The starting design was a 124-residue nanobody (VHH) directed at a DRBM domain-containing protein from Rhizoctonia solani. All structures and outcomes described here were computed, and none was measured in an assay. Residues are numbered sequentially along each chain, without an antibody numbering scheme.

Target sequence: MPLSPIFTRVYTPERNSEYKDQLQIWCDRMKIGHIGFRTIKTEYRDDYGHVLFQAVPIFPHIIYIDRSGRGQYNNDALVELTDSSVVGWATSKRQAEETAAALLLTSRWYCPSTGL

Starting nanobody: QVQLQESGGGLVQAGESLRLSCAASGGTSFGYYAGWFRQAPGKEREFVASINVFGDPSYAMDFVKGRFTISRDNSKNTLYLQMNSLKPEDTAVYYCAAGYRPLSSTRPEYYDYWGQGTQVTVSS

This is the structural model for those sequences.
């Protein structure tokens, strides 16, 4: 079976893959600590009445990202990402974090992975 | 803020195909849902298709699913709608949209950002 594509350009996660695991691999390749999440049960519900959980990534401060997609990150200065395009929402804590990881991995802004 | 720009509309004959594109710019992505809606003159904007961040598509009405295919290319930050076997009743302005929470993908009020639209006209 082919391996999941991990990073030559903007990452595109494979369906049904563990996105948090793929994010950890990205972190290892960037030589930064693994991304965490602050995940809470909210008062919001989906259209079926299920409670929504919100997962906010805890991400190193970005010093820069160059035009080739190489980034430098301050692993000692972690920030909560409130950018709604990378905040995960789902009906469970686990799925909210999976969603946030998928959003991060497809973001050109946070987890760029252009070819070396 | 994401900015969405549709392209690929135009005039075609019934039975022909057309591919719409929607480019997202402004330093971010489509978020959880990327969707296509359409609006014919004098009608409400209606759901056509959506795709979530995991690549799972949803389609309006069964015969639309059989003729239309939605896809997204995260490397180009672009959403596509392939429309085959076009009919005069497909004539409308087509809009792309981005929604950041996993709420209903078929309701326009749950999408946060919208393109300006591209006209598709299908003559008999």

The nanobody engaged the target with all three CDR loops. Its Y32, V53 and F54, with framework N74, covered a helical surface formed by target Y19, T99, A102, L103 and T106. Binder T28 hydrogen-bonded to target S85, and binder D56 formed a salt bridge with target R15. In CDR3, Y100 lay against target S84 and S85, R101 and P102 rested on the strand residue W89, and L103 and Y110 reached the acidic loop at target D46 and D47.

Each design was made from, and compared with, the best one so far, called the reference. Edits always refer to the binder.

## Design 1

G27S+G31R+F54L+Y110L made the modelled interaction much weaker, and no reliable pose emerged. The edits removed the F54 ring from the target's helices and the Y110 hydrogen bond to target D47, while adding side chains where glycines had grazed the surface. Their effects could not be separated.

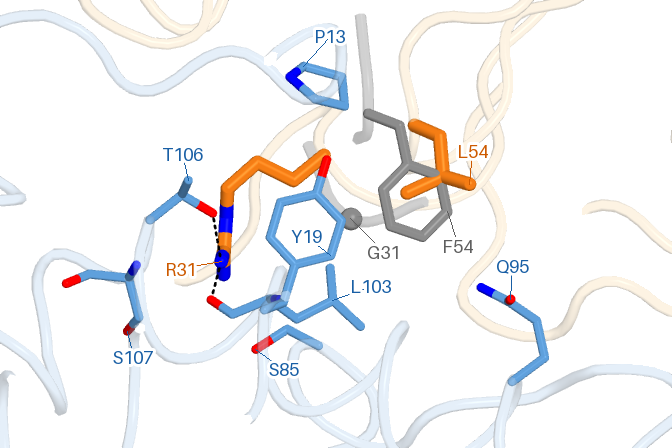
F54L and G31R near target Y19, S85 and L103, with old side chains in gray, new ones in orange and target residues in blue. Here and below, any dashes link polar atoms that lie close in one sampled model; only those that persist from model to model count as bonds in the text.

## Design 2

T28L+Y32L+F54Q+D56W was computed to be highly unfavorable, leaving the binder's placement uncertain. Leucine could not reproduce the T28 hydrogen bond to target S85, nor tryptophan the D56 salt bridge, and both aromatic rings on target T99 were gone.

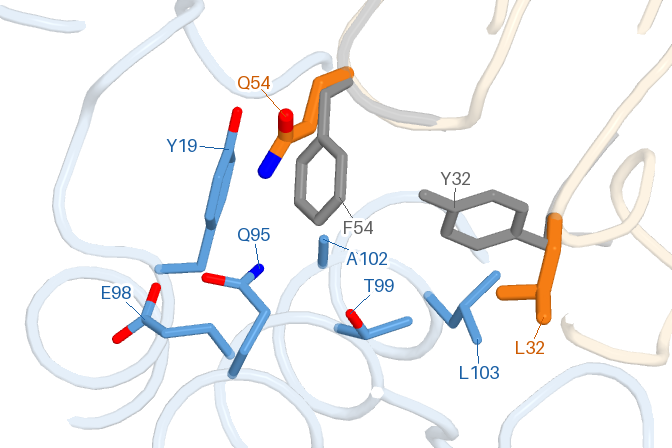
F54Q and Y32L, laid onto the reference pose, near target Y19, T99 and A102.

## Design 3

With Y32F+F54L+D56W+Y100S, the modelled interaction weakened, and the pose was again unresolved. Position 32 stayed aromatic, but the rings on target Y19 and on target S84 and S85 gave way to smaller groups, which may have covered too little surface.

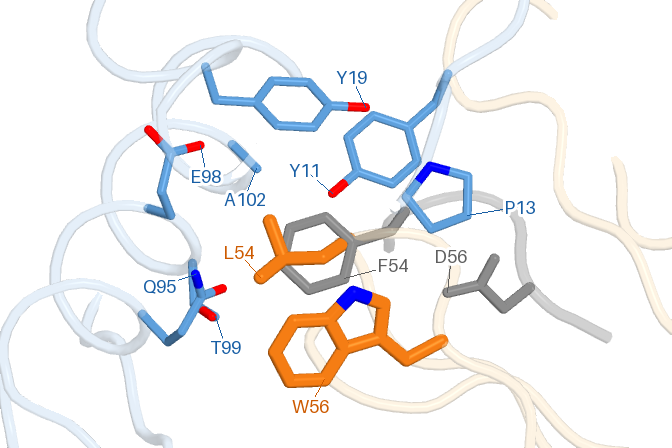
F54L and D56W near target Y11, Y19 and T99.

## Design 4

Y32W alone weakened the modelled interaction sharply. Tyrosine had packed against target T99, whereas the tryptophan variant had no dependable pose. The larger indole probably fitted poorly against the helix, although loss of the hydroxyl might also have mattered.

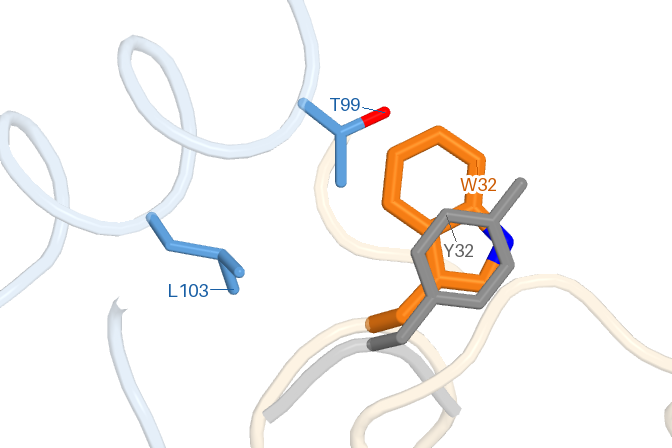
Y32W beside target T99 and L103.

## Design 5

The computed effect of G31D+Y32T+G55N+R101Q was strongly unfavorable, with no settled pose. Threonine offered target T99 less surface than tyrosine, and glutamine shortened the chain lying on target W89. Replacing two glycines may also have constrained the binder's loops.

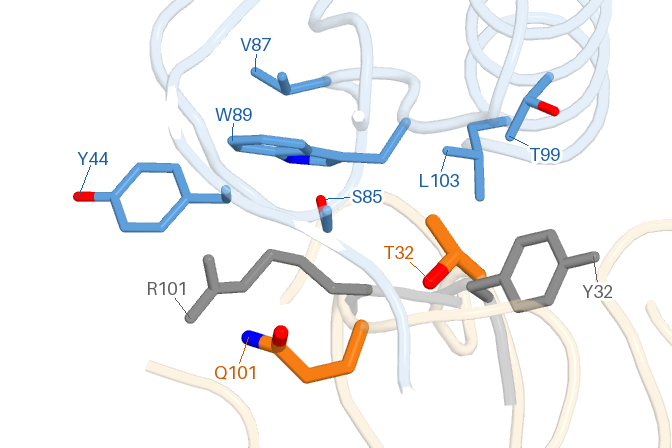
R101Q and Y32T, laid onto the reference pose, near target W89 and T99.

## Design 6

R101K strengthened the modelled interaction and became the reference. Lysine packed against target W89 as arginine had, so the contacts did not explain the gain. Its slimmer chain may have sat more comfortably on the indole than the broad guanidinium group.

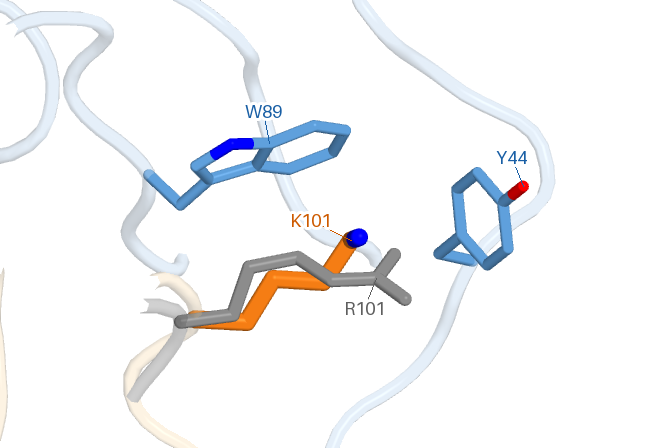
R101K beside target Y44 and W89.

## Design 7

Y32F+L103F+S104D+R107K gave a much weaker modelled interaction. Binder F32 still met target T99, and binder F103 added target L52 to its contact with D46. However, the salt bridge that binder R107 made with target D47 in the reference disappeared, and the new D104 sat near that same aspartate. Poorer charge complementarity plausibly outweighed the extra packing.

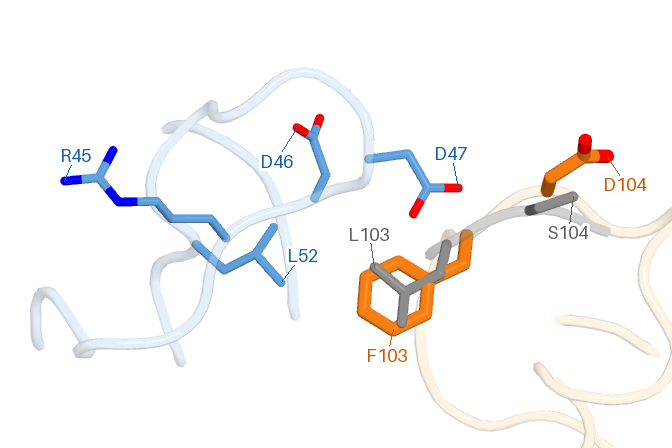
L103F and S104D near target D46, D47 and L52.

## Design 8

G27Y+Y32R+G55P+Y100E proved very unfavorable in the computation and could not be placed reliably. Charged side chains replaced the tyrosines on target T99 and on target S84 and S85, while proline restricted the CDR2 backbone. Any of these could have been responsible.

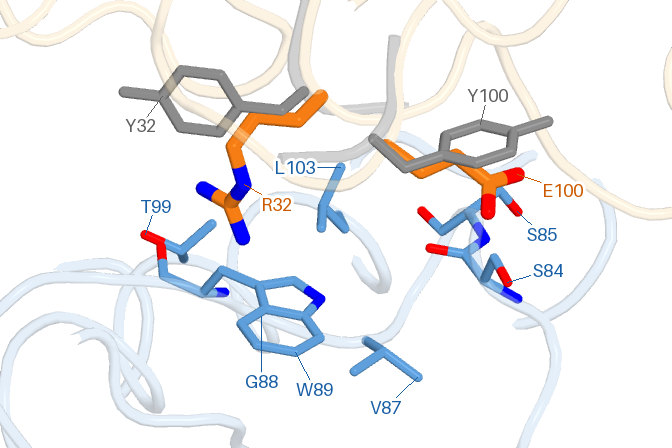
Y32R and Y100E, laid onto the reference pose, near target S84, S85 and T99.

## Design 9

G27Q+D56E+Y100R+L103R was computed to be favorable and was carried forward. Binder Q27 packed against target W109, which glycine had only brushed, and R100 kept the tyrosine's packing while adding a hydrogen bond to target S84. Position 56 had no stable contact before or after.

Binder R103 only skimmed target R45, D46 and D47, where leucine had packed on D46. The binder's S104 gained a backbone hydrogen bond to target D47, while its R107 lost the salt bridge there. Added positive charge may have suited this acidic region, but no single edit could be credited.

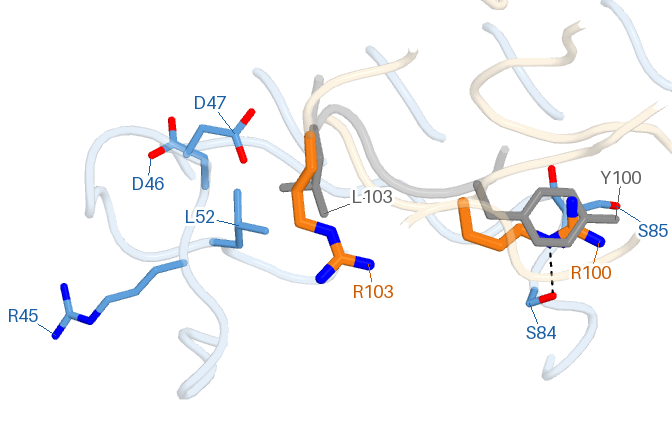
Y100R and L103R near target D46, D47, S84 and S85.

## Design 10

The modelled interaction became weaker with S105R. Neither side chain made steady contact with the target, but a backbone hydrogen bond between binder S75 and target R108 was lost elsewhere. The effect was probably indirect, and extra positive charge was evidently not enough by itself.

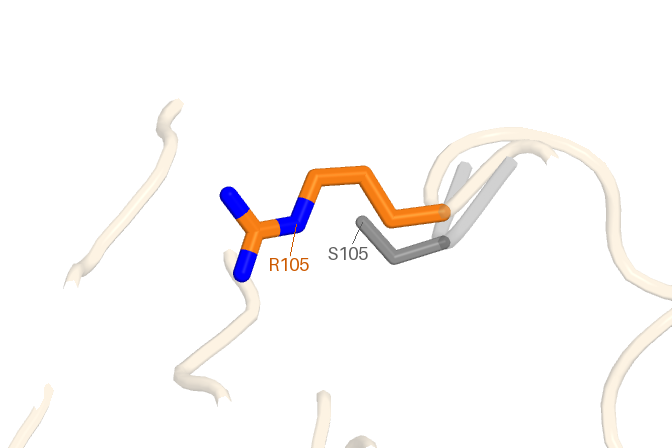
S105R, with no target residue close enough to be drawn.

## Design 11

Y32W, made this time in the newer reference, was again computed to be strongly unfavorable. Tyrosine's packing on target T99 gave way to an uncertain pose. The repeated result suggested a local misfit that the intervening edits had not relieved.

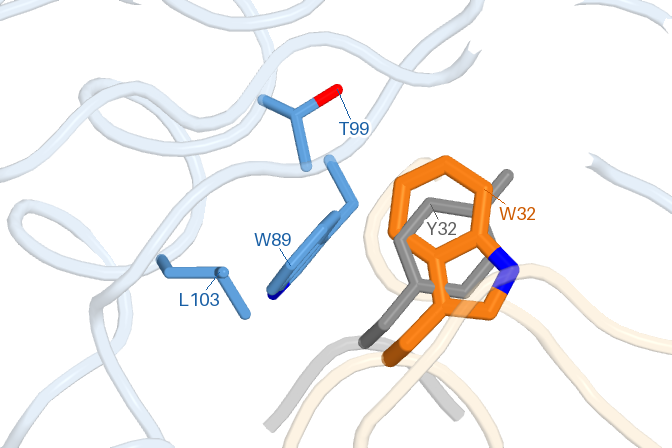
Y32W near target W89, T99 and L103.

## Design 12

V53A greatly weakened the modelled interaction, and no trustworthy pose remained. Valine had packed against target A102, L103 and T106. Alanine lacks its two branching methyl groups and probably left this largely nonpolar helical patch underfilled.

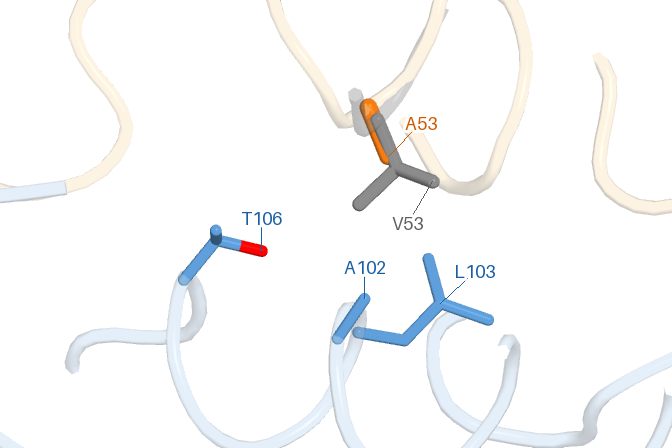
V53A, laid onto the reference pose, facing target A102, L103 and T106.

## Design 13

Q27G+V53F+P102N+R103L left the modelled interaction far weaker and the pose undefined. Besides reversing two retained edits, it removed the proline that lay on target L52 and W89. Phenylalanine may also have crowded the helical patch occupied by valine, though that edit was not isolated.

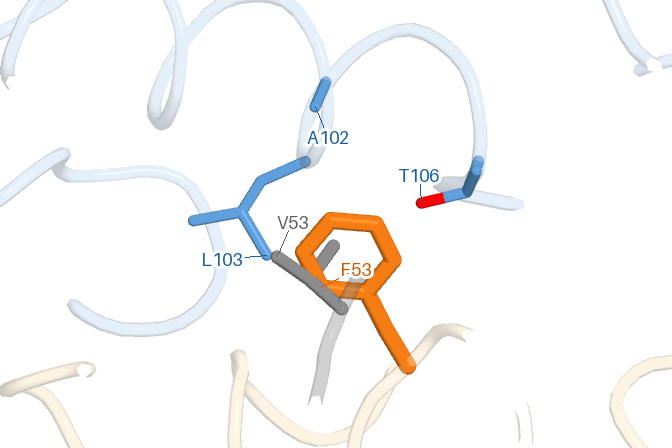
V53F facing target A102, L103 and T106.

## Design 14

On its own, G31D was computed to be highly unfavorable, with no credible pose. Glycine had made only glancing contact with target S85 and L103. Aspartate may have forced bulk and charge into a narrow gap, or disturbed a loop shape that required glycine.

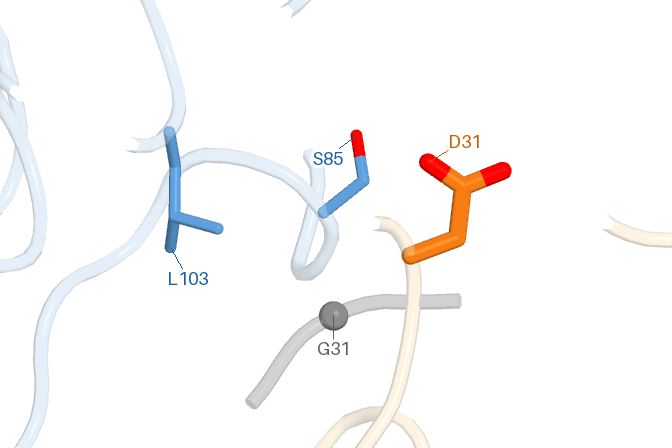
G31D near target S85 and L103.

## Design 15

A large weakening of the modelled interaction followed S29T+G31A+F54Y+R100W, whose pose was unreliable. Binder S29 had hydrogen-bonded to target S85, and R100 to target S84. The first three edits each added only a methyl or hydroxyl group, but the accompanying tryptophan left it unclear whether such small additions were tolerated.

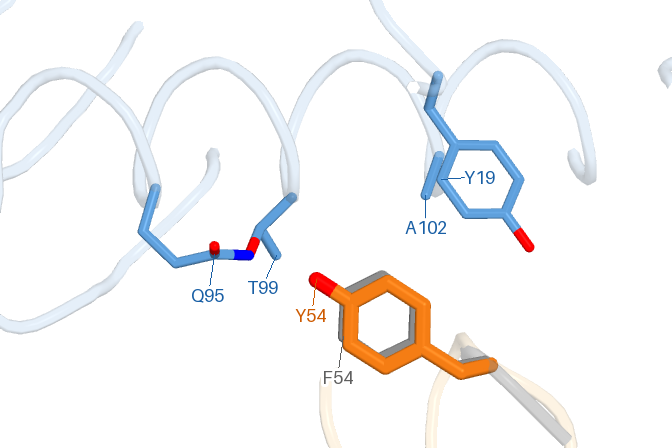
F54Y, laid onto the reference pose, near target Y19, T99 and A102.

## Design 16

K101M left the modelled interaction essentially unchanged, and lysine was retained. Methionine kept the packing on target Y44 and W89, though not on L52. A neutral residue doing about as well suggested that this site depended more on a slender, flexible chain than on charge.

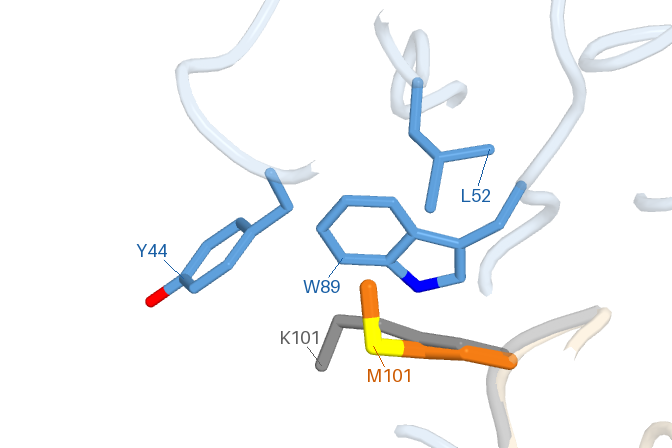
K101M near target Y44, L52 and W89.

## Design 17

G99A made the modelled interaction stronger and became the reference. Neither residue touched the target steadily, yet the rest of CDR3 engaged differently. Binder R103 gained a hydrogen bond to the backbone of target R45 and a backbone-to-backbone bond with D47. Binder R107 recovered its salt bridge to D47, while S104 lost its backbone bond there. Alanine, being less flexible than glycine, may have steadied the loop in this arrangement.

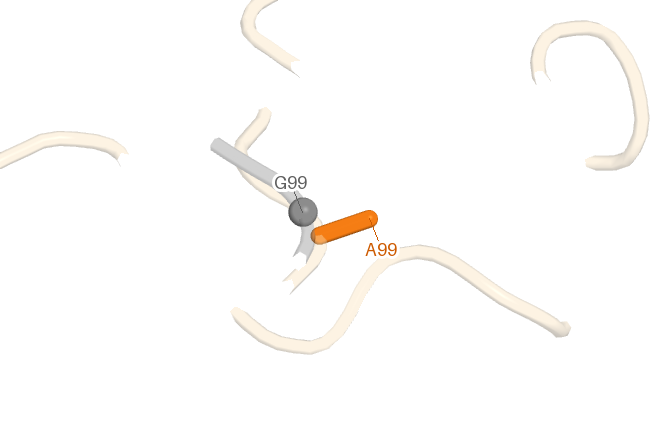
G99A, with no target residue close enough to be drawn.

## Design 18

Q27M+T28R+S29N+F54I was computed to be very unfavorable and yielded no clear pose. It replaced the short hydroxyl side chains of T28, bonded to target D83 and S85, and S29, bonded to target S85. It also altered the residue on target W109 and removed the F54 ring, so the cause remained ambiguous.

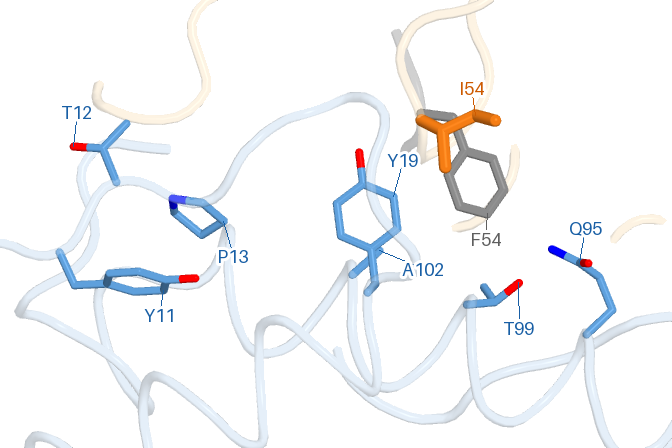
F54I near target Y19, T99 and A102.

## Design 19

With S29T+G31F+V53F+F54V, the modelled interaction was far weaker and the placement uncertain. Large rings replaced small residues next to target L103, while the ring on target Y19 shrank to valine. Crowding at one spot and a gap at the other were plausible, but untested separately.

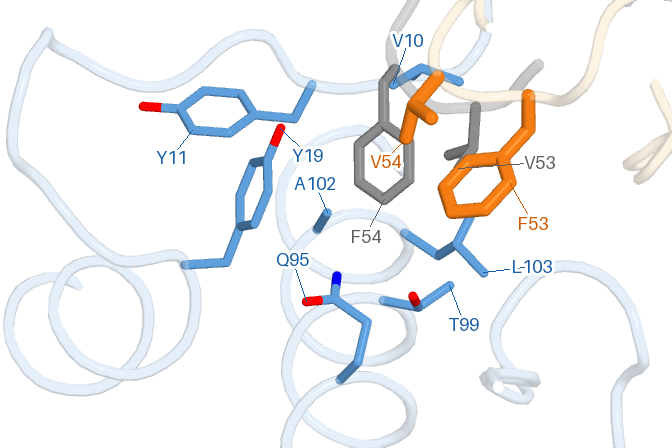
V53F and F54V near target Y19, A102 and L103.

## What the predictions favor

The best design overall was design 17, which carried G27Q+D56E+G99A+Y100R+R101K+L103R. Its modelled interaction was much stronger than that of the starting nanobody, and its interface was predicted with confidence.

Final nanobody: QVQLQESGGGLVQAGESLRLSCAASGQTSFGYYAGWFRQAPGKEREFVASINVFGEPSYAMDFVKGRFTISRDNSKNTLYLQMNSLKPEDTAVYYCAAARKPRSSTRPEYYDYWGQGTQVTVSS

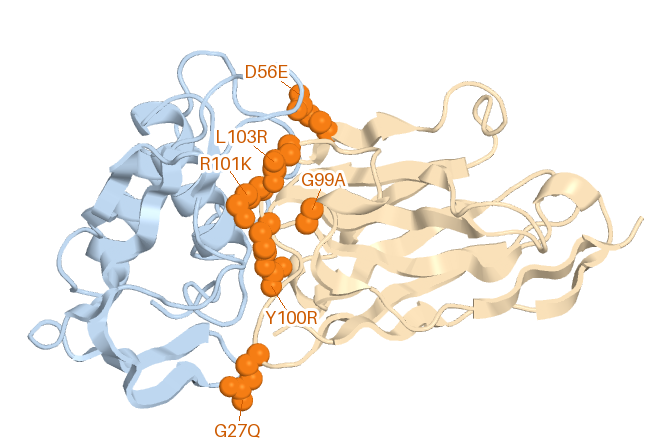
The final complex, with the target in pale blue, the binder in pale orange and side chains that differ from the start as orange spheres.

On the target's helical face, the predictions favored closely fitting side chains: binder Y32 on target T99, V53 on target A102 and L103, and glycine at neighboring position 31. Binder F54 covered target Y19, T99 and A102, and every design replacing it fared worse, although it was never edited alone.

Around target D83, S84 and S85, the favored arrangement was polar, with short hydroxyl side chains at binder 28 and 29 and arginine at 100, while binder Q27 lay on target W109. That evidence came from combined edits. Target W89 suited a slender lysine or methionine at binder 101, beside P102. The target loop from R45 to D47 was best met by binder R103 and R107, apparently supported by alanine at 99.

The clearest edits to avoid were Y32W, V53A and G31D, each computed to be strongly unfavorable alone, followed by S105R. More tentatively, the predictions argued against placing acidic residues near target D47 or giving up the binder's salt bridge to it without compensating contacts.